Client: A methionine on a target strand sits amid this site, touched by two loops of my nanobody. The target is a nucleotidyltransferase domain-containing protein from Planctomycetota.

Target: MVSFDKSVLNKCKAAVKEIVPEAEIYLFGSRARGEAQEFSDYDILIIVDQNADLKLSEKILDQIYPIELETEAMISFVVQNRKEWESPLSRAMPFHKNIKREGIRI

Starting nanobody: QVQLQESGGGLVQPGGSLRLSCAASGSIFGIRNMGWYRQAPGKQREPVAISRVTGRTKYAEPVKGRFTISRDNAQNKVYLQMNSLKPEDTAVYYCWLTLLFRLEKSWGQGTQVTVSS

Computed backbone of the complex, before any changes:
């Protein structure tokens, strides 16, 4: 059973890769779990090898916003630095464990 | 640390109107989507209306044509104009929003709407 539109995900992947070609990208949340409803967001985790600062997030948002306009999808994303994401502290957190359990690499 | 305060609920007769308001305060940098959910007695919380950051709106089927969502981005408020109210609209109405670079919705405490003779 498909709980997400692959076209939306492909557009998101292309948009992110335009800014950060090496980004590792996951769908998670209700759409990844097959539990999405009509008003559910696309929840996207973006892992990068550079500093995950506000400037980078704003650049990615500039590429995501047109997709929201075109598709009417609601897209939420968070950017994480790979080193911090893979740290022992992060690996112990519920969010990290949830991504490992339910995340879909796109 | 976002705080949402709903107001405007109350008791109204069938066919009547109410206007709900929701004010956001606290750490509200970068508000994106805002909207309303409702929860009737014995039922799960369900969506009512969304005002997207893109300017587009969406309504749940039972309220289409009767409810109108609007927002004031300068004052960080969202409104729900409810017309032609029916007994089945009786519920606690919850305001919500999402923030830029945050995944979880922030929720208000709710305001009771009761449509009864």
């Amino acid at each position: 059973m498909v709980s997400f539109d692959k076209s939306v995900l492909n557009k998101c992947k292309a948009a992110v890769k335009e800014i950060v070609p090496e980004a590792e990208i996951y769908l998670f949340g209700s759409r990844a779990r097959g539990e999405a409803q009509e008003f559910s967001d696309y929840d996207i985790l973006i892992i990068v090898d550079q500093n995950a600062d506000l400037k980078l997030s704003e650049k990615i948002l500039d590429q995501i916003y047109p997709i929201e306009l075109e598709t009417e999808a609601m897209i939420s994303f968070v950017v994480q630095n790979r080193k911090e994401w893979e740290s022992p502290l992060s690996r112990a957190m519920p969010f990290h464990k949830n991504i490992k359990r339910e995340g879909i690499r796109i | 640390q976002v705080q949402l305060q709903e107001s405007g609920g109350g008791l109204v007769q069938p066919g009547g109107s109410l206007r709900l308001s929701c004010a956001a305060s606290g750490s509200i940098f970068g508000i994106r989507n805002m909207g309303w959910y409702r929860q009737a007695p014995g039922k799960q919380r369900e969506p009512v209306a969304i005002s997207r950051v893109t300017g587009r709106t969406k309504y749940a089927e039972p309220v289409k044509g009767r409810f109108t969502i609007s927002r004031d981005n300068a004052q960080n408020k969202v409104y729900l104009q409810m017309n032609s109210l029916k007994p089945e609209d009786t519920a606690v109405y919850y305001c919500w929003l999402t923030l830029l670079f945050r995944l979880e919705k922030s929720w208000g405490q709710g305001t009771q709407v009761t449509v009864s003779s």

Consultant: That is target Met74. The nanobody's CDR1 and CDR2 also reach a target helix bearing Tyr65 and Glu68, while CDR3 covers a largely hydrophobic patch around target Phe77. Numbering is sequential along each chain, not by an antibody scheme. Every structure and every effect on binding here is computed, not measured.

Client: What about R32K? Binder Arg32, in CDR1, forms a salt bridge with target Glu68.

Consultant: Predicted binding is about the same, so the parent, our running best, stays. Lysine keeps the bridge and adds a hydrogen bond to the backbone of target Ile75, while contacts with target Met74 and Glu38 are lost elsewhere. Either positive side chain seems to serve.

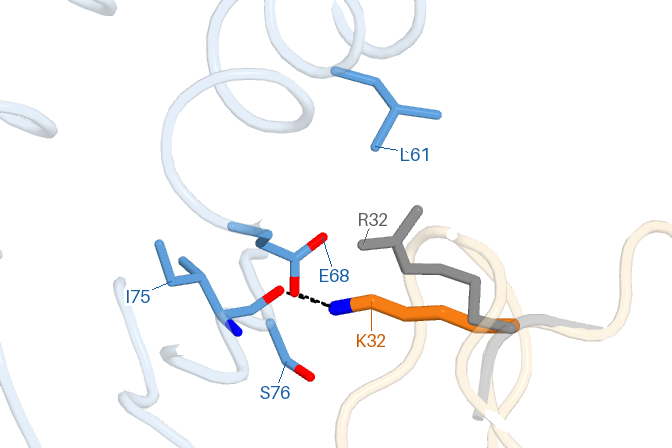
R32K near target Glu68 and Ile75, with the old side chain gray, the new one orange and target residues blue. Only one of the repeated predictions is pictured each time, with dashes for its possible hydrogen bonds; the text goes by what most predictions agree on, which may be fewer bonds.

Client: And F101L? In CDR3, Phe101 rests against target Leu54, Ser57, Glu58 and Phe77.

Consultant: This candidate is a comparable predicted binder and is not kept. Leucine reaches only Ser57, suggesting that the ring's wider coverage is dispensable.

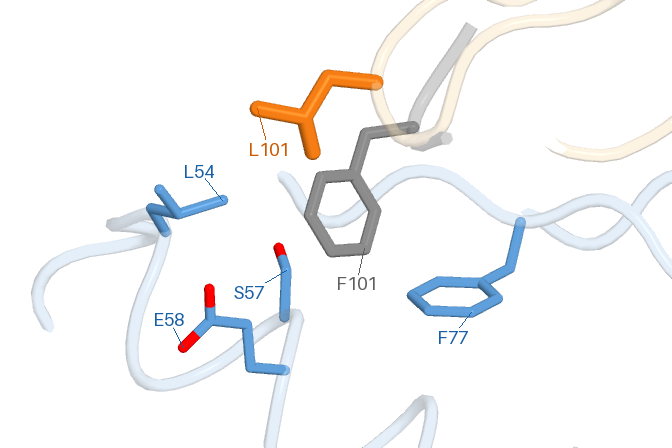
F101L beside target Leu54, Ser57, Glu58 and Phe77.

Client: N33L replaces the CDR1 asparagine that touches target Met74.

Consultant: It is a far poorer predicted binder. Leucine might seem a natural partner for methionine, but no reliable complex emerges to explain the loss.

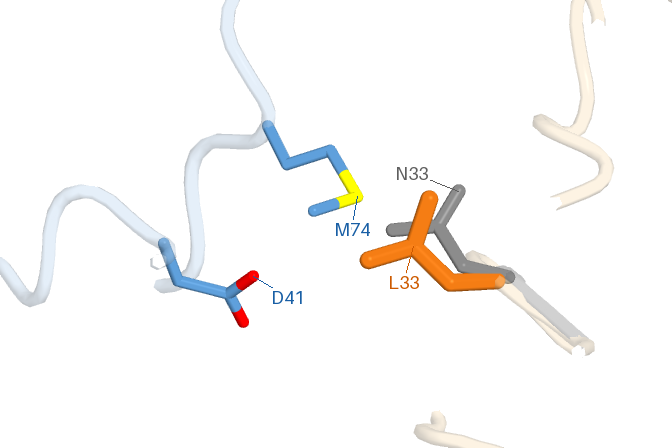
N33L laid onto the parent's pose, near target Asp41 and Met74.

Client: F101Y adds a hydroxyl to the ring lying against target Leu54 and Phe77.

Consultant: That makes a poorer predicted binder, with an uncertain placement. Burying a polar group there may be costly.

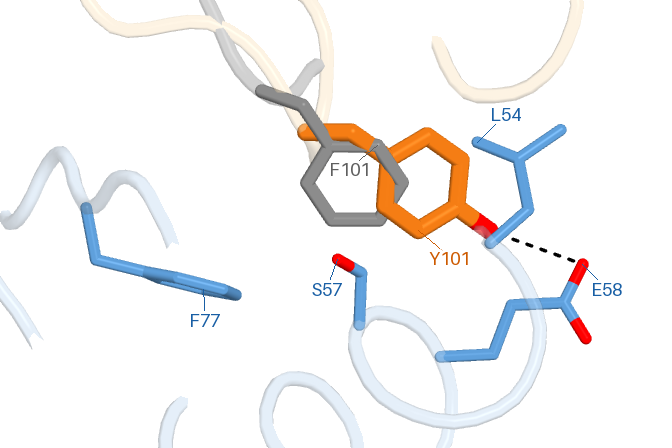
F101Y with target Leu54, Ser57, Glu58 and Phe77.

Client: How about T54A+L100V? CDR2's Thr54 touches target Tyr65, Glu68 and Leu69, and CDR3's Leu100 touches target Leu61.

Consultant: The pair gives a poorer predicted binder, without a dependable pose. Shorter side chains could loosen the packing, but neither mutation can be blamed individually.

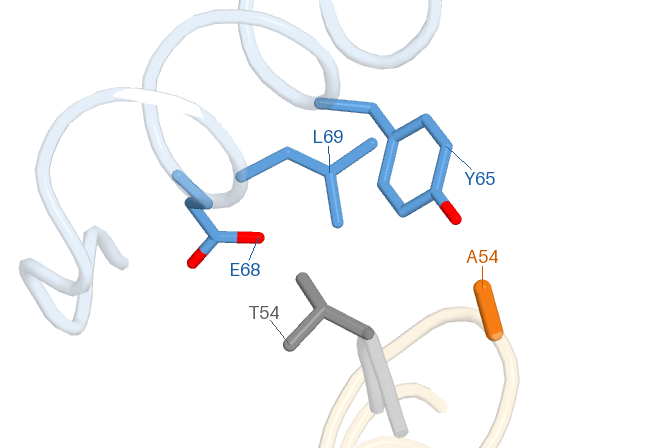
T54A beside target Tyr65, Glu68 and Leu69.

Client: What does N33V do to the asparagine's contact with target Met74?

Consultant: The candidate is a far poorer predicted binder, and its contacts cannot be trusted. Perhaps the loop needs asparagine's polar amide or its backbone preferences.

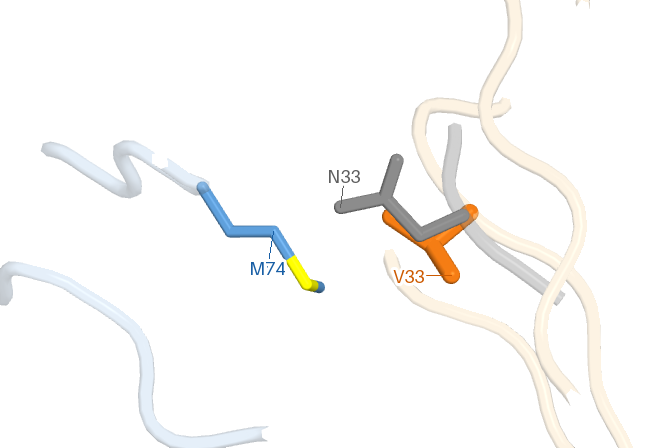
N33V next to target Met74.

Client: N33F+L103W changes that same neighbour of target Met74, plus CDR3's Leu103, which lies against target Phe28, Ser76, Phe77, Val78 and Phe95.

Consultant: A far poorer predicted binder results, with no convincing docking. The large rings may crowd the interface, though their effects cannot be separated.

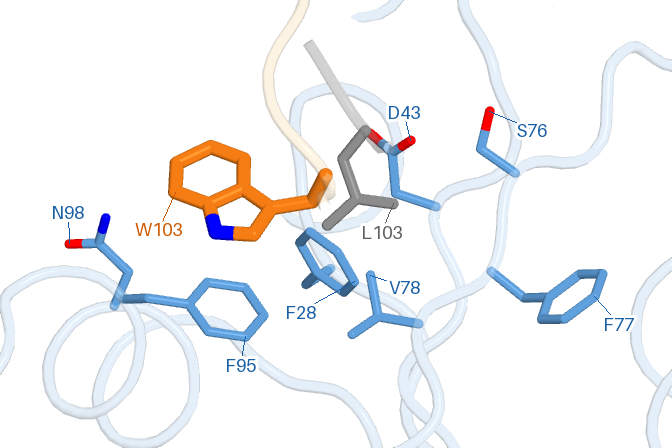
L103W among target Phe28, Ser76, Phe77, Val78 and Phe95.

Client: And T54V+L100W, where threonine meets target Tyr65, Glu68 and Leu69, and leucine meets target Leu61?

Consultant: This is a poorer predicted binder whose arrangement is unresolved. The lost hydroxyl, the added bulk or both could be responsible.

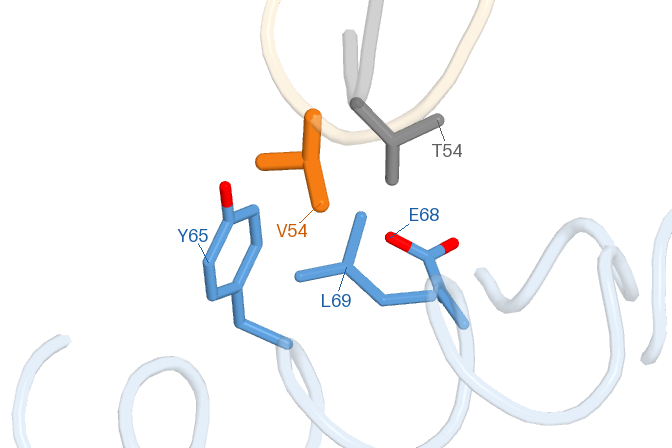
T54V against target Tyr65, Glu68 and Leu69.

Client: N33G removes the side chain that touches target Met74.

Consultant: It too is a far poorer predicted binder, lacking a trustworthy pose. Since glycine fares like leucine and valine, bulk alone is an unlikely explanation. Something particular to asparagine seems to matter.

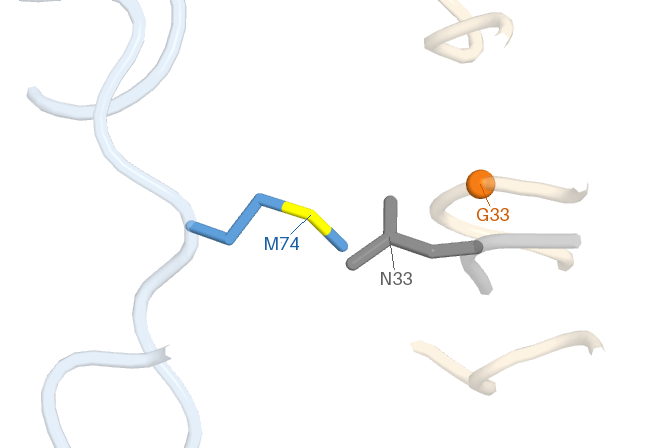
N33G beside target Met74.

Client: What about N33Y+K105Y? Binder Asn33 contacts target Met74, while CDR3's Lys105 only grazes target Asp41.

Consultant: Together they yield a far poorer predicted binder, with no reliable contacts to inspect. Losing Asn33 could suffice, judging by the single mutations, but the share of K105Y is unknown. The starting design remains the parent.

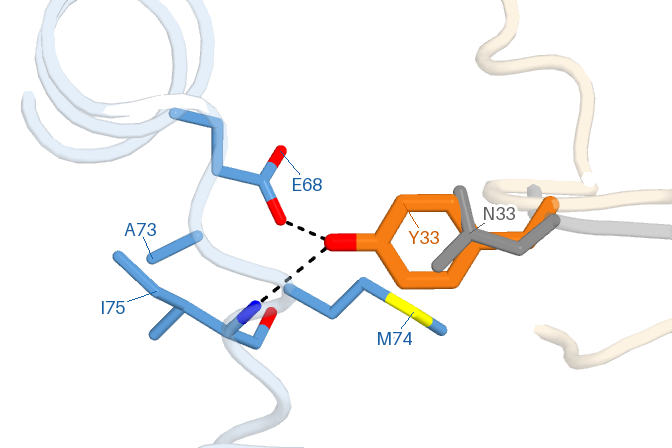
N33Y near target Glu68, Ala73, Met74 and Ile75.

Client: R32K+L103I alters the salt bridge partner of target Glu68 and the leucine on the patch around target Phe28 and Val78.

Consultant: This candidate is a better predicted binder and becomes the parent. Binder Lys32 keeps the bridge and bonds to the backbone of target Ile75. Binder Ile103 holds most of the patch, exchanging target Phe95 for Asp43. Because R32K alone changes little, isoleucine's shape probably supplies the gain, by itself or together with lysine.

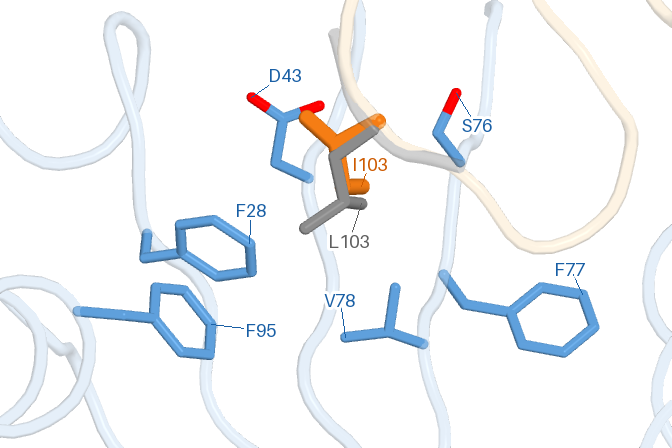
L103I among target Phe28, Asp43, Ser76, Phe77, Val78 and Phe95.

Client: And R52M? In this parent, CDR2's Arg52 touches target Glu72 and Met74, making both a salt bridge and a backbone hydrogen bond with Glu72.

Consultant: Methionine gives a better predicted binder and is carried forward. It gives up those polar bonds but still lies against both residues, and binder Lys58 now bonds to the Glu72 backbone. A flexible nonpolar chain plausibly suits Met74, while binder Arg56 already pairs with Glu72's charge.

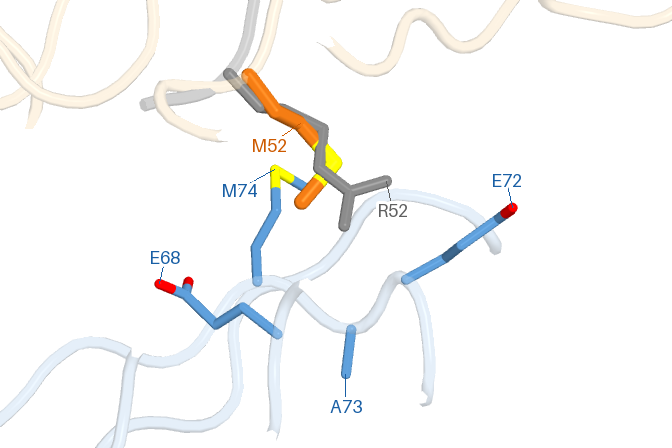
R52M beside target Glu68, Glu72, Ala73 and Met74.

Client: V53Y changes a CDR2 valine that now only brushes target Tyr65 and Glu68.

Consultant: The result is a better predicted binder, and the new parent. Tyrosine spreads across target Leu61, Tyr65 and Glu68 and hydrogen-bonds to Glu68. Its ring likely fills space along the helix that valine cannot reach.

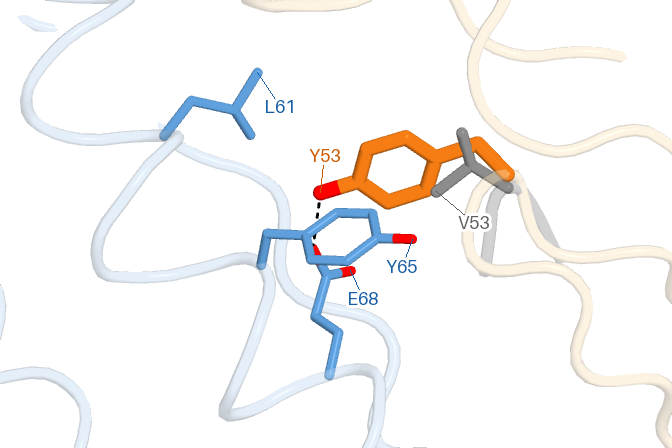
V53Y against target Leu61, Tyr65 and Glu68.

Client: What of K32L? That lysine holds target Glu68 and the backbone of target Ile75.

Consultant: It is a far poorer predicted binder. Leucine loses both interactions and touches target Leu61 instead, apparently a weak substitute for the polar anchor.

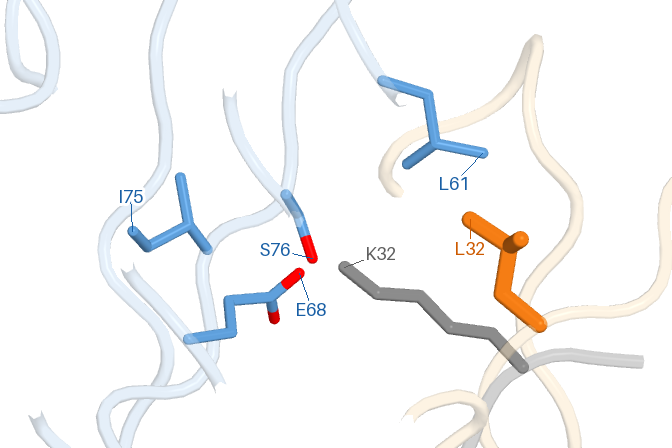
K32L near target Leu61, Glu68, Ile75 and Ser76.

Client: I103P replaces the isoleucine contacting target Phe28, Asp43, Ser76, Phe77 and Val78.

Consultant: Proline makes a poorer predicted binder. Only the Val78 contact survives, so reduced reach is a likely cause, perhaps along with a constrained backbone.

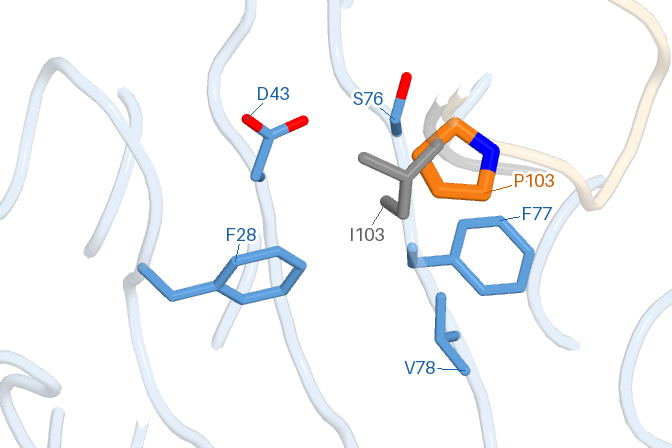
I103P with target Phe28, Asp43, Ser76, Phe77 and Val78.

Client: And K32Y, at the lysine bonded to target Glu68 and Ile75?

Consultant: That candidate is a far poorer predicted binder. Tyrosine hydrogen-bonds to both partners and also touches target Ser76, yet cannot form a salt bridge. With arginine tolerated and leucine not, positive charge looks like the requirement.

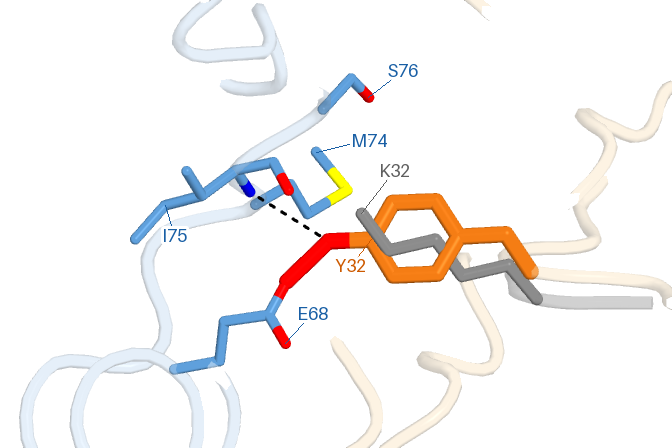
K32Y beside target Glu68, Met74, Ile75 and Ser76.

Client: R102K swaps a CDR3 arginine that scarcely reaches target Ser76 and Phe77.

Consultant: It is neither a better nor a poorer predicted binder, so the parent stands. Lysine is just as peripheral, which probably explains the indifference.

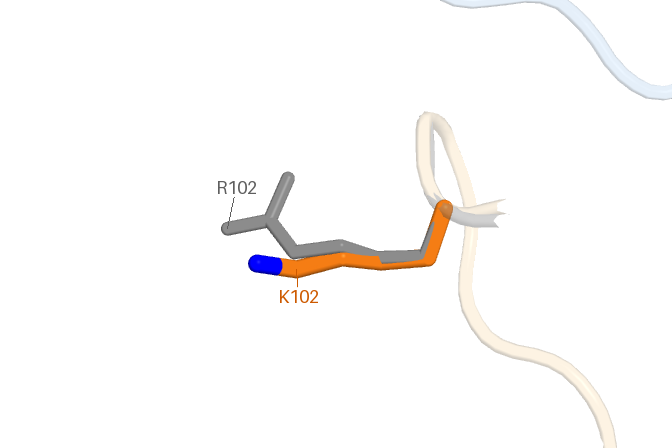
R102K, with no target residue near enough to draw.

Client: How does N33Y fare alone? In the current parent, binder Asn33 makes only glancing contact with target Met74.

Consultant: It gives a poorer predicted binder. Tyrosine lies against target Glu68 and Met74 and hydrogen-bonds to Glu68 and the backbone of target Ile75, so the contacts do not explain the decline. Asparagine may instead support the loop's shape.

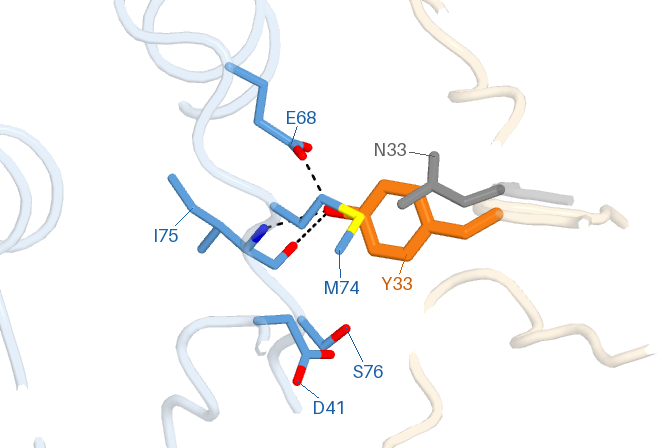
N33Y among target Asp41, Glu68, Met74, Ile75 and Ser76.

Client: I103R puts a charge where isoleucine meets target Phe28, Asp43, Ser76, Phe77 and Val78.

Consultant: Predicted binding hardly changes, and the parent is retained. Arginine touches only Phe28 and Val78. Its long hydrocarbon stem may stand in for isoleucine, reaching Phe28 as proline does not.

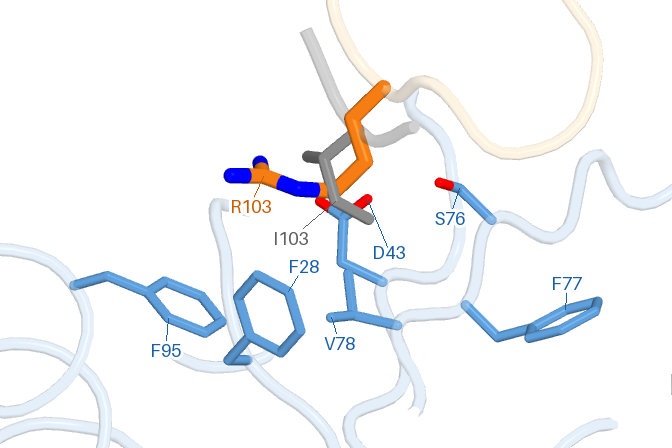
I103R near target Phe28, Asp43 and Val78.

Client: Which design is best overall?

Consultant: The one carrying R32K+R52M+V53Y+L103I. It is a far better predicted binder than the start, with a confidently modelled interface.

Final nanobody: QVQLQESGGGLVQPGGSLRLSCAASGSIFGIKNMGWYRQAPGKQREPVAISMYTGRTKYAEPVKGRFTISRDNAQNKVYLQMNSLKPEDTAVYYCWLTLLFRIEKSWGQGTQVTVSS

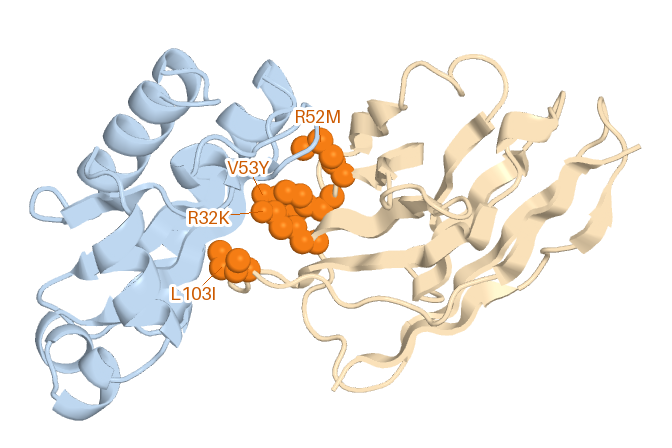
The whole final complex, with the target pale blue, the binder pale orange and side chains that differ from the start as orange spheres.

Client: So what does this target want from a binder?

Consultant: The predictions favor a positive side chain at binder position 32, facing target Glu68, with asparagine kept at 33 despite its sparse contacts. In CDR2 they favor methionine at 52 against target Met74, and tyrosine at 53 along the helix. Binder Arg56 and Lys58 hold target Glu72, and binder Pro47 and Ile50 cover target Phe39, though no candidate tests those positions.

In CDR3, position 103 appears to need a side chain that reaches target Phe28 and Val78, as isoleucine does, and arginine does about as well. Position 101 accepts phenylalanine or leucine, and 102 either arginine or lysine.

The predictions argue against leucine or tyrosine at 32, replacing Asn33, tyrosine at 101 and proline at 103. Binder Thr54 and Leu100 are safest left alone, although the evidence comes only from paired mutations. Extra contacts by themselves are a poor guide: tyrosine adds them at 32, 33 and 53, yet improves predicted binding only at 53.